# Tuning a minibinder against small ubiquitin-related modifier 4-like

Our target is small ubiquitin-related modifier 4-like, from Malvoideae.

Target sequence: MVGKERVTAATQSTLISLSRVKEEDPIVVKVQGQTQANTLNYWMGRNTPLRFLMRDYCERTGAVFKYTTFHVDGLRIASTKTPHDLGMEDGDIIDANSNQSGG

Starting binder sequence: NNLSLKEKLKPVVEMMEEIDKIESFLEKKGIPKKTIEKILEAALKIEVKKLKKKGVTAKAKLIPDEDGGFVIIVEIQ

In silico complex, binder last:
């Protein structure tokens, strides 16, 4: 068997830009899920409603939007808020927690 | 590194500025939002091709917002 040792990490370099068309001064927001595979970086406009980030995050990670909550500094984020509304700064972290059946 | 990330994002920001100019012009002319959407989608495809020529491979989609604007999602690869 010819050993193909592809040990070079294909590091994830995907960056997701999320902005209203009329936005400027965007920030980087990290959404941190329960695993490293569910951690994504967003470049988003300060006046873009976070529902767009939340929906995109759920679609990419397979989470169910209505069962997923998002928090910054331990406070739950309403989907209608923007980074500006929350006073977020470049590099801030949003924690995503998918609610599973207690079952 | 942060400088490399910002360098990849510069052409995306420039693209967003061009799309903004187009949207603003069409809104001022009273063009219906659905027609603006189609024009912006076509413009976005052109801009993505320009990004590729600059070494930035990306996929983009335009999302209409019920509150009267548009959101653009760009996945930089």
């Amino acid at each position: 068997m010819v050993g193909k040792e592809r040990v070079t990490a294909a590091t994830q370099s995907t960056l997701i830009s999320l902005s209203r068309v009329k936005e400027e001064d965007p920030i980087v927001v990290k959404v941190q899920g329960q695993t490293q595979a569910n951690t994504l970086n967003y470049w988003m406009g300060r006046n873009t409603p976070l529902r767009f980030l939340m929906r995109d995050y759920c679609e990419r990670t397979g989470a169910v939007f209505k069962y997923t909550t998002f928090h910054v500094d331990g406070l739950r984020i309403a989907s209608t808020k923007t980074p500006h509304d929350l006073g977020m700064e470049d590099g801030d972290i949003i924690d995503a927690n998918s609610n599973q059946s207690g079952g | 590194n942060n400088l490399s990330l910002k360098e990849k994002l510069k052409p995306v920001v420039e693209m967003m500025e061009e799309i903004d100019k187009i949207e603003s012009f069409l809104e001022k002319k009273g063009i219906p939002k659905k027609t603006i959407e189609k024009i912006l989608e076509a413009a976005l495809k052109i801009e993505v091709k320009k990004l590729k020529k600059k070494g930035v491979t990306a996929k983009a989609k335009l999302i209409p917002d019920e509150d009267g604007g548009f959101v653009i999602i760009v996945e930089i690869q």

Every structure and binding effect we discuss is predicted by computation, and none is measured.

## The first helix and the pairing strand

We begin with p.Leu9Trp in the binder's first helix and p.Val71Tyr in its second strand, and the prediction suggests that together they are unfavorable to binding. Leu9 rests against target Leu15 and Trp43, whereas tryptophan keeps only Trp43. Val71 nestles among target Ser19, Arg20, Thr48 and Phe52, and tyrosine trades Ser19 and Arg20 for Ser17. The binder shifts, perhaps to accommodate the extra bulk. The starting design remains our baseline, the best so far, on which each step builds.

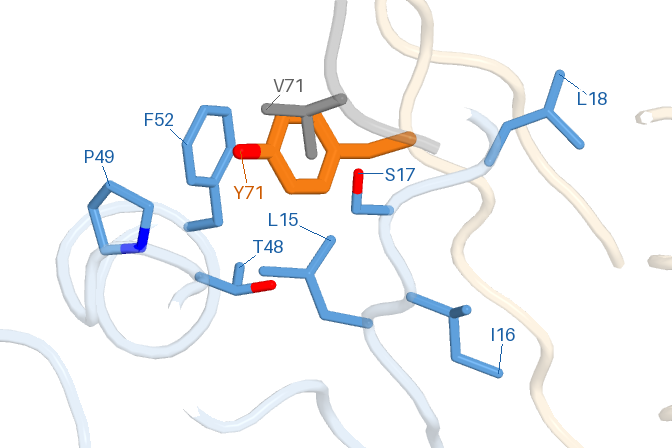
Here is p.Val71Tyr, with the old side chain gray, the new one orange, and target residues including Ser17, Thr48 and Phe52 blue. The close-ups each come from a single predicted structure, whose polar contacts are dashed; the text follows the consensus of the predictions, so the two can differ.

Following p.Phe70Trp and p.Val74His, both in the second strand, the complex shows impaired predicted binding. This strand pairs with a target strand, backbone to backbone. His74 preserves the pairing at target Ser17 and even adds a hydrogen bond, but Trp70 loses the backbone bond that Phe70 makes to target Val21. Frayed pairing may be the cost, though we cannot separate the substitutions. We keep neither.

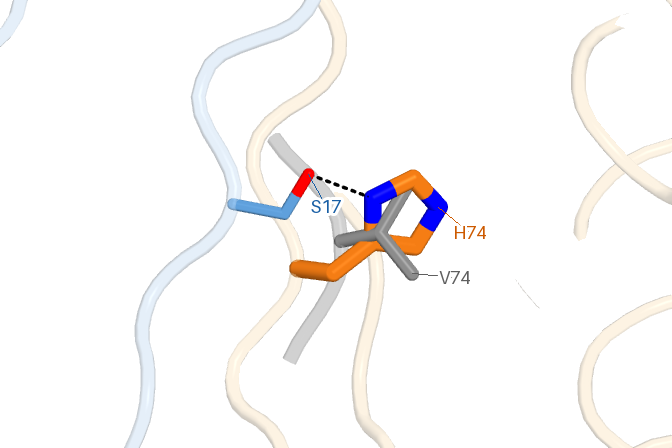
The substitution p.Val74His beside target Ser17.

With p.Ile63Ala and p.Asp65Glu in place on the neighboring first strand, predicted binding falls. Both positions still touch target Phe52, although alanine offers less nonpolar surface. Asp65 forms salt bridges with target Arg20 and Arg51, while the longer glutamate retains only Arg20. Conserving a charge, you see, need not conserve its partners. The baseline stands.

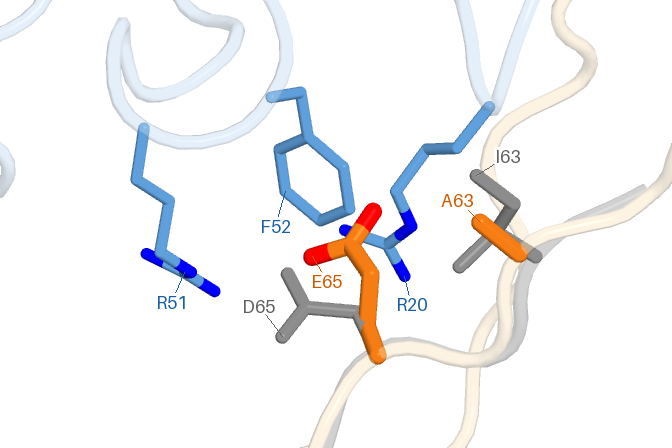
The substitutions p.Asp65Glu and p.Ile63Ala with target Arg20, Arg51 and Phe52.

My reading of the prediction is that p.Met16Arg, in the first helix, greatly strengthens binding. Methionine simply lies against target Ser19. Arginine keeps that contact and adds hydrogen bonds to the target's Ser17 side chain and the backbone of Ser17 and Ser19. A long side chain tipped with hydrogen-bond donors appears well suited to this polar stretch of strand. Elsewhere, binder Asp20 and Ser24 form polar links to target Lys22, and binder Val71 reaches target Leu18. This becomes our baseline.

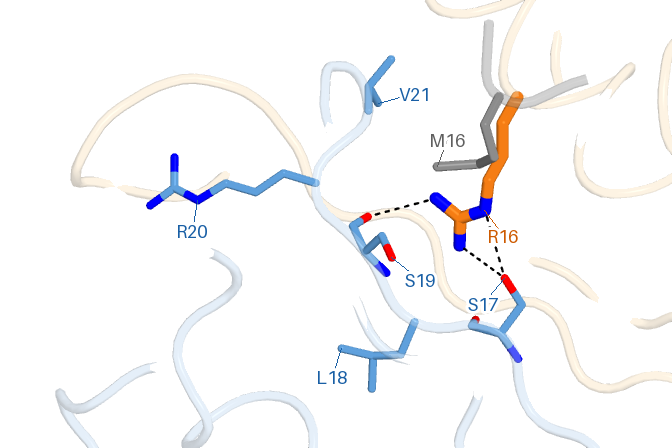
The substitution p.Met16Arg alongside target residues Ser17 through Val21.

It seems that p.Leu5Asn, early in the same helix, is inconsequential for predicted binding. Asparagine touches target Leu15, just as leucine does. The new salt bridge and hydrogen bond to target Lys22 disappear without evident cost, which hints that they are not the main source of the arginine's benefit. We stay with Leu5.

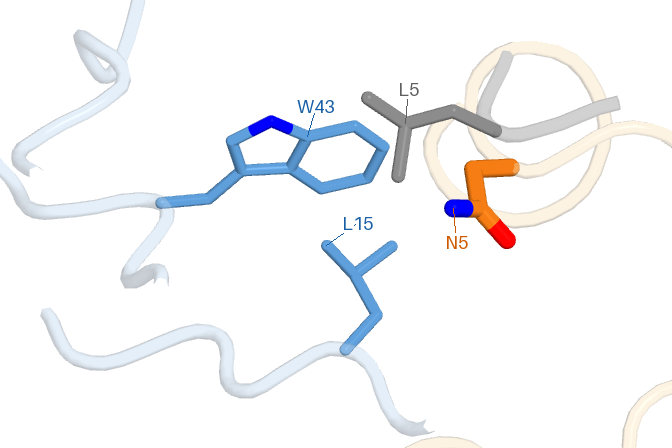
The substitution p.Leu5Asn near target Leu15 and Trp43.

Following p.Ile19Trp in the helix and p.Val74Asp in the pairing strand, modelled binding is severely impaired. In the baseline, Ile19 meets target Val21, and Val74 pairs with target Ser17. The variant cannot be placed reliably, so we have no new contacts to inspect. Crowding by tryptophan is plausible, as is aspartate's poor fit to strand geometry. Both are dropped.

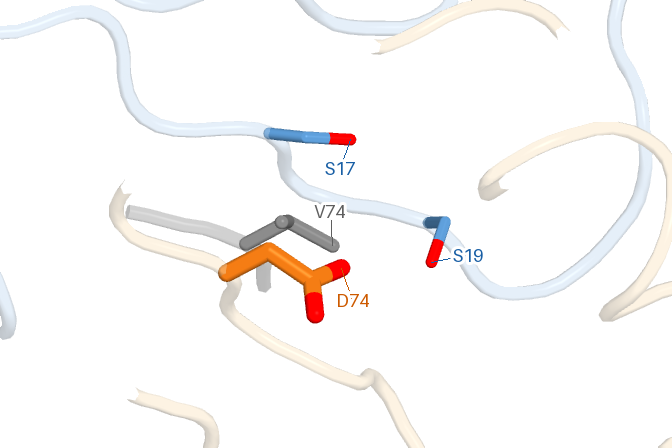
The substitution p.Val74Asp with target Ser17 and Ser19.

With p.Leu9Tyr and p.Val71Asp in place, predicted binding falls steeply. Again, no trustworthy arrangement of the complex emerges. Leu9 ordinarily lies against target Leu15 and Trp43, and Val71 has target Leu18 and Phe52 among its neighbors. Putting a charge in those greasy surroundings is probably costly, but the tyrosine may contribute too. We return to the baseline.

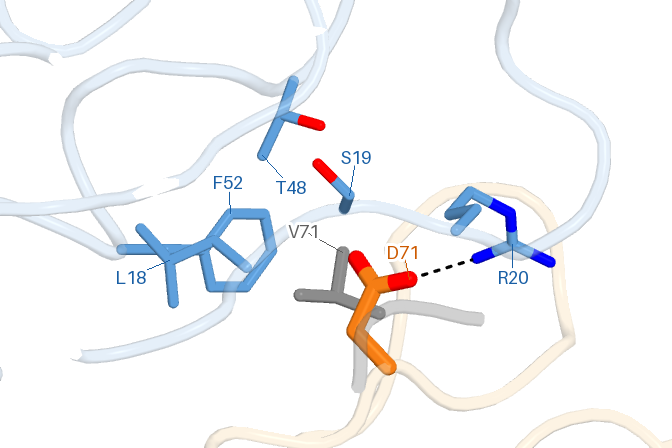
The substitution p.Val71Asp with target Leu18, Ser19, Arg20, Thr48 and Phe52.

My expectation from the model is that p.Arg16His with p.Val74Ile greatly weakens binding. Histidine still hydrogen-bonds to target Ser17 and now touches Trp43, but it lacks arginine's bonds to the target backbone. Ile74 preserves the strand pairing and leans against Ser17. The contacts therefore cast more suspicion on the shorter side chain at position 16. The pair is set aside.

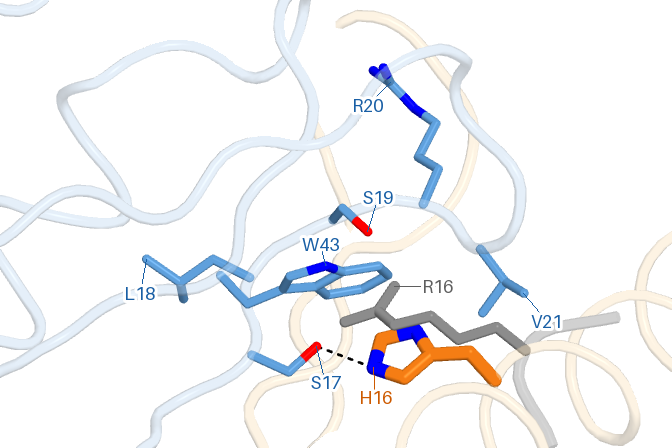
The substitution p.Arg16His with target Ser17 through Val21 and Trp43.

It seems that p.Asp20Ser with p.Val74Ile, placed in the baseline, is favorable to predicted binding. On the helix, Ser20 stays against target Val21 but gives up aspartate's salt bridge to Lys22. Ile74 makes the same backbone bond to target Ser17 as valine. These contacts do not explain the gain, although isoleucine now looks an unlikely cause of the previous loss. We carry both substitutions forward.

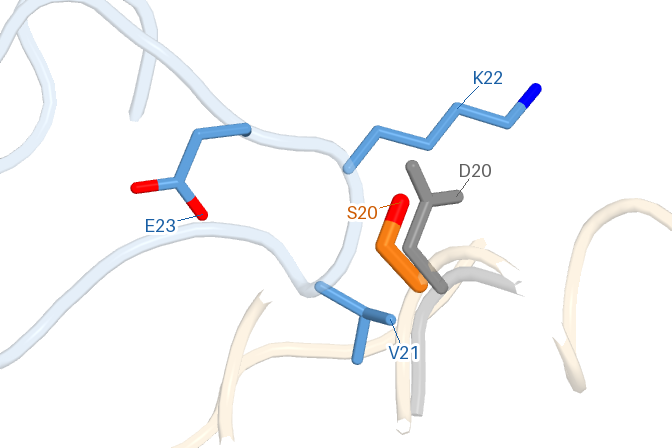
The substitution p.Asp20Ser beside target Val21, Lys22 and Glu23.

## Around the target's Arg51 and Phe52

Following p.Asp67Glu, in the loop between the binder's strands, predicted binding is essentially unchanged. Aspartate forms a salt bridge with target Arg51, whereas glutamate finds no lasting partner. A loop salt bridge may be worth little when water competes for both charges. We retain Asp67.

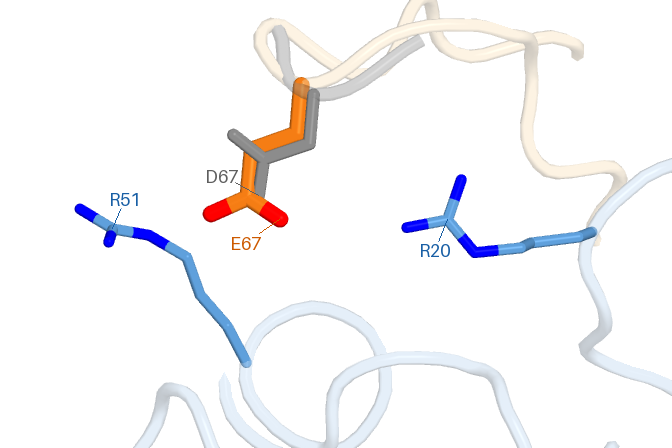
The substitution p.Asp67Glu near target Arg20 and Arg51.

With p.Val71Leu in place, computed binding falls. Leucine touches the same target residues as valine: Leu18, Ser19, Arg20, Thr48 and Phe52. Yet the surroundings rearrange. Binder Ile63 loses target Phe52, and binder Arg16 moves its backbone partner from target Ser17 to Arg20. Valine, compact and branched close to the backbone, probably suits both the strand and the available space better, so it stays.

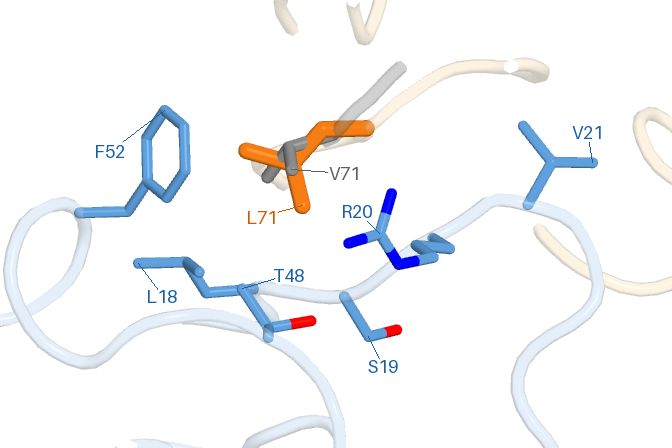
The substitution p.Val71Leu among target Leu18 through Val21, Thr48 and Phe52.

My reading is that p.Val71Phe greatly weakens predicted binding. The ring reaches target Pro49 but loses Leu18, and binder Asp65 parts from target Phe52. Taken with leucine, this suggests a site with a size limit, where being hydrophobic is not enough. Val71 remains in the baseline.

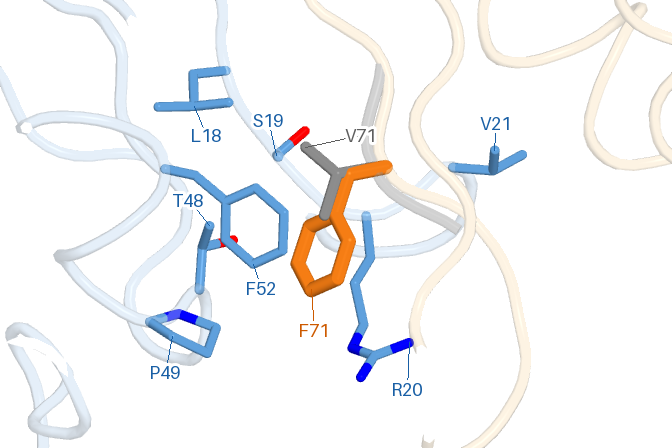
The substitution p.Val71Phe among target residues including Leu18, Thr48, Pro49 and Phe52.

It seems that p.Arg16Leu with p.Asp65Ile is highly unfavorable to modelled binding. Leu16 loses arginine's hydrogen bonds to target Ser17 and only grazes Ile16 and Leu18. Ile65 cannot form aspartate's salt bridges to target Arg20 and Arg51, and scarcely reaches Phe52. Both substitutions remove polar interactions with little packing in return, so either could account for the loss. Neither goes forward.

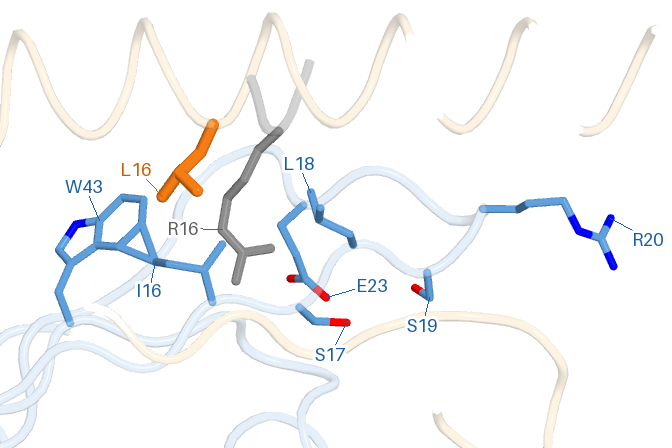
The substitution p.Arg16Leu with target residues including Ile16 through Arg20 and Trp43.

## Along the helix face

Following p.Lys6Ala and p.Ser24Thr, both in the first helix, the complex shows improved predicted binding. Position 6 has no persistent target contact before or after, and position 24 only brushes target Lys22 either way. Nearby, binder Leu5 moves from target Leu15 to Trp43, and binder Lys8 settles against Leu15, while some other helix contacts lapse. Alanine favors helices and might help indirectly, but the contacts offer no clear explanation. Both substitutions join the baseline.

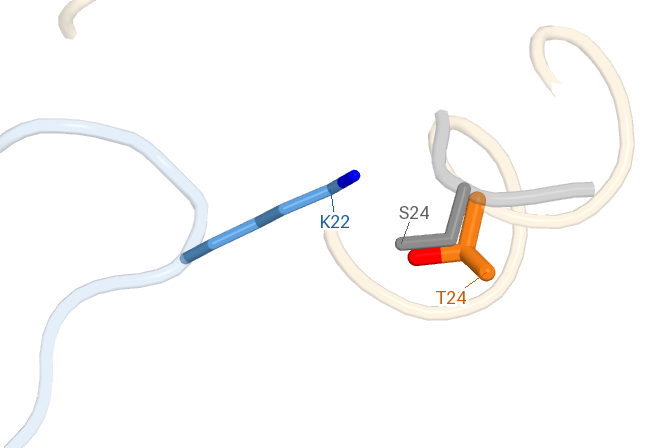
The substitution p.Ser24Thr near target Lys22.

With p.Leu9Ile and p.Ile74Tyr in place, predicted binding falls. Ile9 keeps target Trp43 but loses Leu15, and binder Val12 and Val13 take over from Leu5 against that tryptophan. Tyr74 maintains the backbone pairing and adds contact with target Ser17. We cannot tell whether the altered helix packing or the bulkier strand residue matters more, and we discard both.

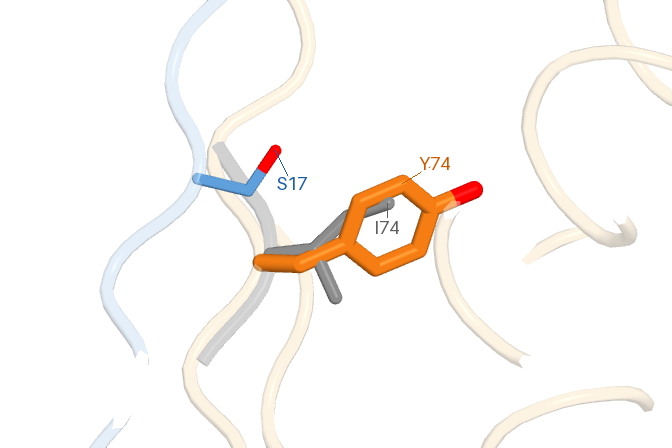
The substitution p.Ile74Tyr beside target Ser17.

My expectation from the model is that p.Arg16Leu, now on its own, greatly weakens binding. In this baseline, arginine lies along target Ser19 and donates a hydrogen bond to the backbone of Arg20. Leucine's side chain has no donor and merely skims target Ser17 and Val21. Binder Lys8 also loses its hold on target Ser13 and Leu15. This isolates position 16 and supports the idea that it needs both reach and hydrogen bonding. Arg16 stays.

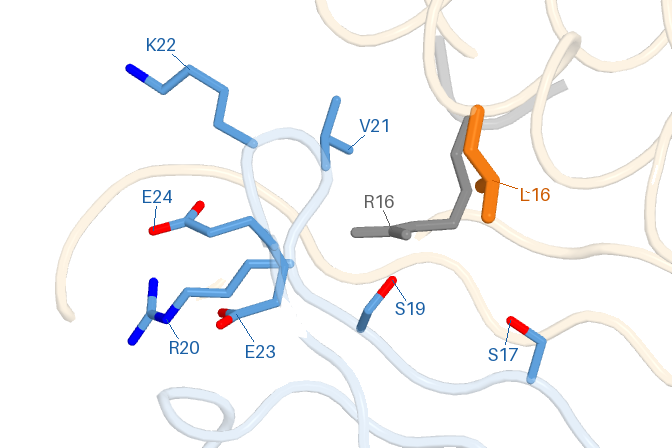
The substitution p.Arg16Leu with target Ser17 and Ser19 through Glu24.

## The loops and the Trp43 patch

It seems that p.Asp67Glu, placed in the present baseline, is inconsequential for predicted binding. Here aspartate is already at the fringe of target Arg20 and Arg51, and glutamate makes only glancing contact with Arg51. There appears to be little to lose, and we leave the baseline alone.

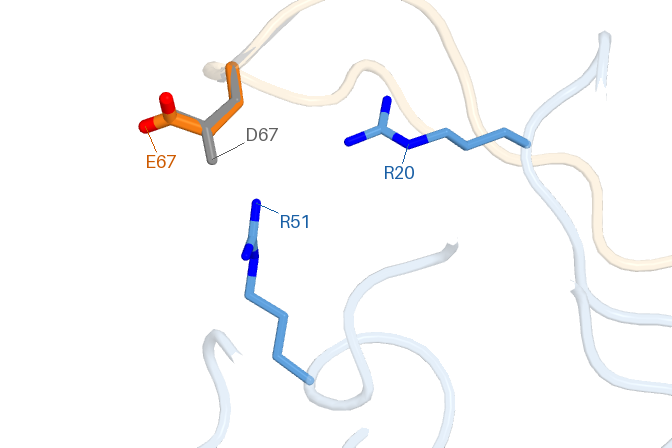
The loop substitution p.Asp67Glu with target Arg20 and Arg51.

Following p.Leu9Lys in the helix and p.Thr57Lys in a loop, computed binding is about the same. Position 57 has no stable target partner in either form. Lys9 loses target Leu15 but still meets Trp43, plausibly through its hydrocarbon stem. Binder Leu5 moves back to Leu15, and binder Val12 and Val13 close in on Trp43, so neighbors may compensate. We adopt neither substitution.

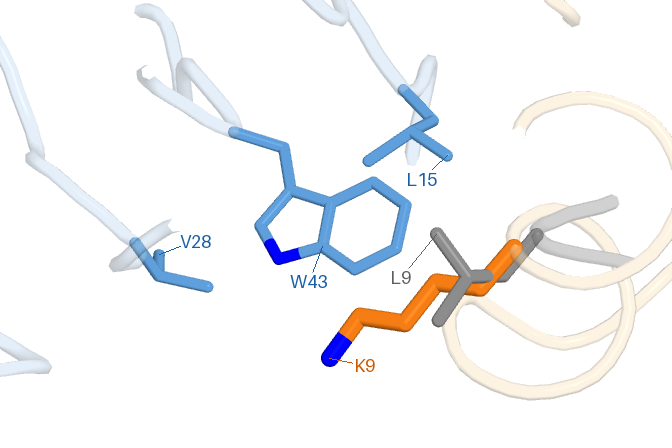
The substitution p.Leu9Lys near target Leu15, Val28 and Trp43.

With p.Glu66Pro in place, predicted binding stays level. Glutamate and proline alike make only marginal contact with target Arg51. This spot in the loop between the strands apparently tolerates both a lost charge and a stiffer backbone. We keep Glu66.

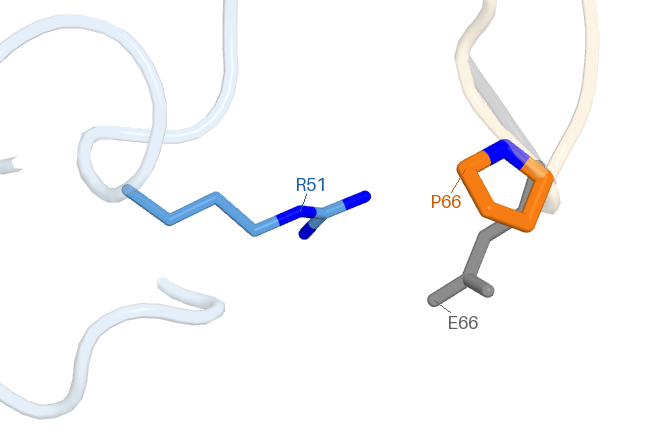
The substitution p.Glu66Pro near target Arg51.

## The whole interface

Our best design carries p.Lys6Ala, p.Met16Arg, p.Asp20Ser, p.Ser24Thr and p.Val74Ile. It is predicted to bind far better than the starting design, and its interface is modelled with confidence.

Final binder sequence: NNLSLAEKLKPVVEMREEISKIETFLEKKGIPKKTIEKILEAALKIEVKKLKKKGVTAKAKLIPDEDGGFVIIIEIQ

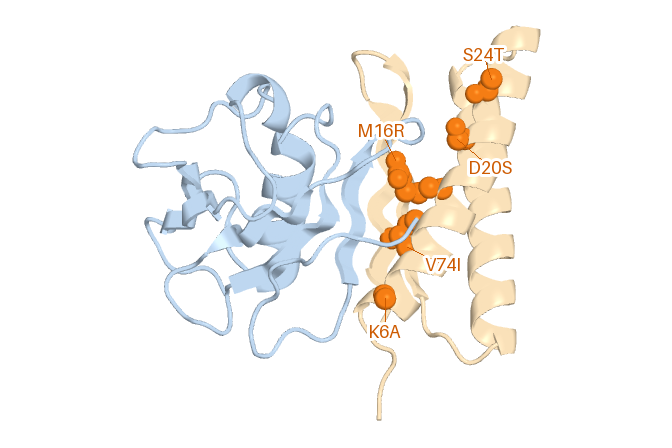
The final complex, with the target pale blue, the binder pale orange, and side chains that differ from the start as orange spheres.

So what does this target want? The predictions favor a binder that pairs with its exposed strand, with the backbone of binder positions 70, 72, 74 and 76 bonded to target Val21, Ser19, Ser17 and Leu15, respectively. Along that binder strand, they favor compact valine at 71, where even leucine is costly, and valine or isoleucine at 74. Aspartate or aromatic residues at these two sites, and tryptophan at 70, appear only in poorer designs, though mostly alongside another substitution.

On the helix, the clearest preference is arginine at 16, long enough to hydrogen-bond to the target backbone. Methionine and leucine fare far worse, as does the design containing histidine. Toward the target's own helix, the predictions favor retaining binder Ile63 against Phe52 and binder Asp65 between Arg20 and Arg51, although neither is tested alone.

The edges appear more forgiving. Binder positions 5 and 9 can cover target Leu15 and Trp43 in more than one way, loop positions 66 and 67 accept the changes tried, and the salt bridges from binder positions 20 and 67 look dispensable. Above all, the predictions favor keeping the strand pairing intact, position 71 small and nonpolar, and arginine at position 16.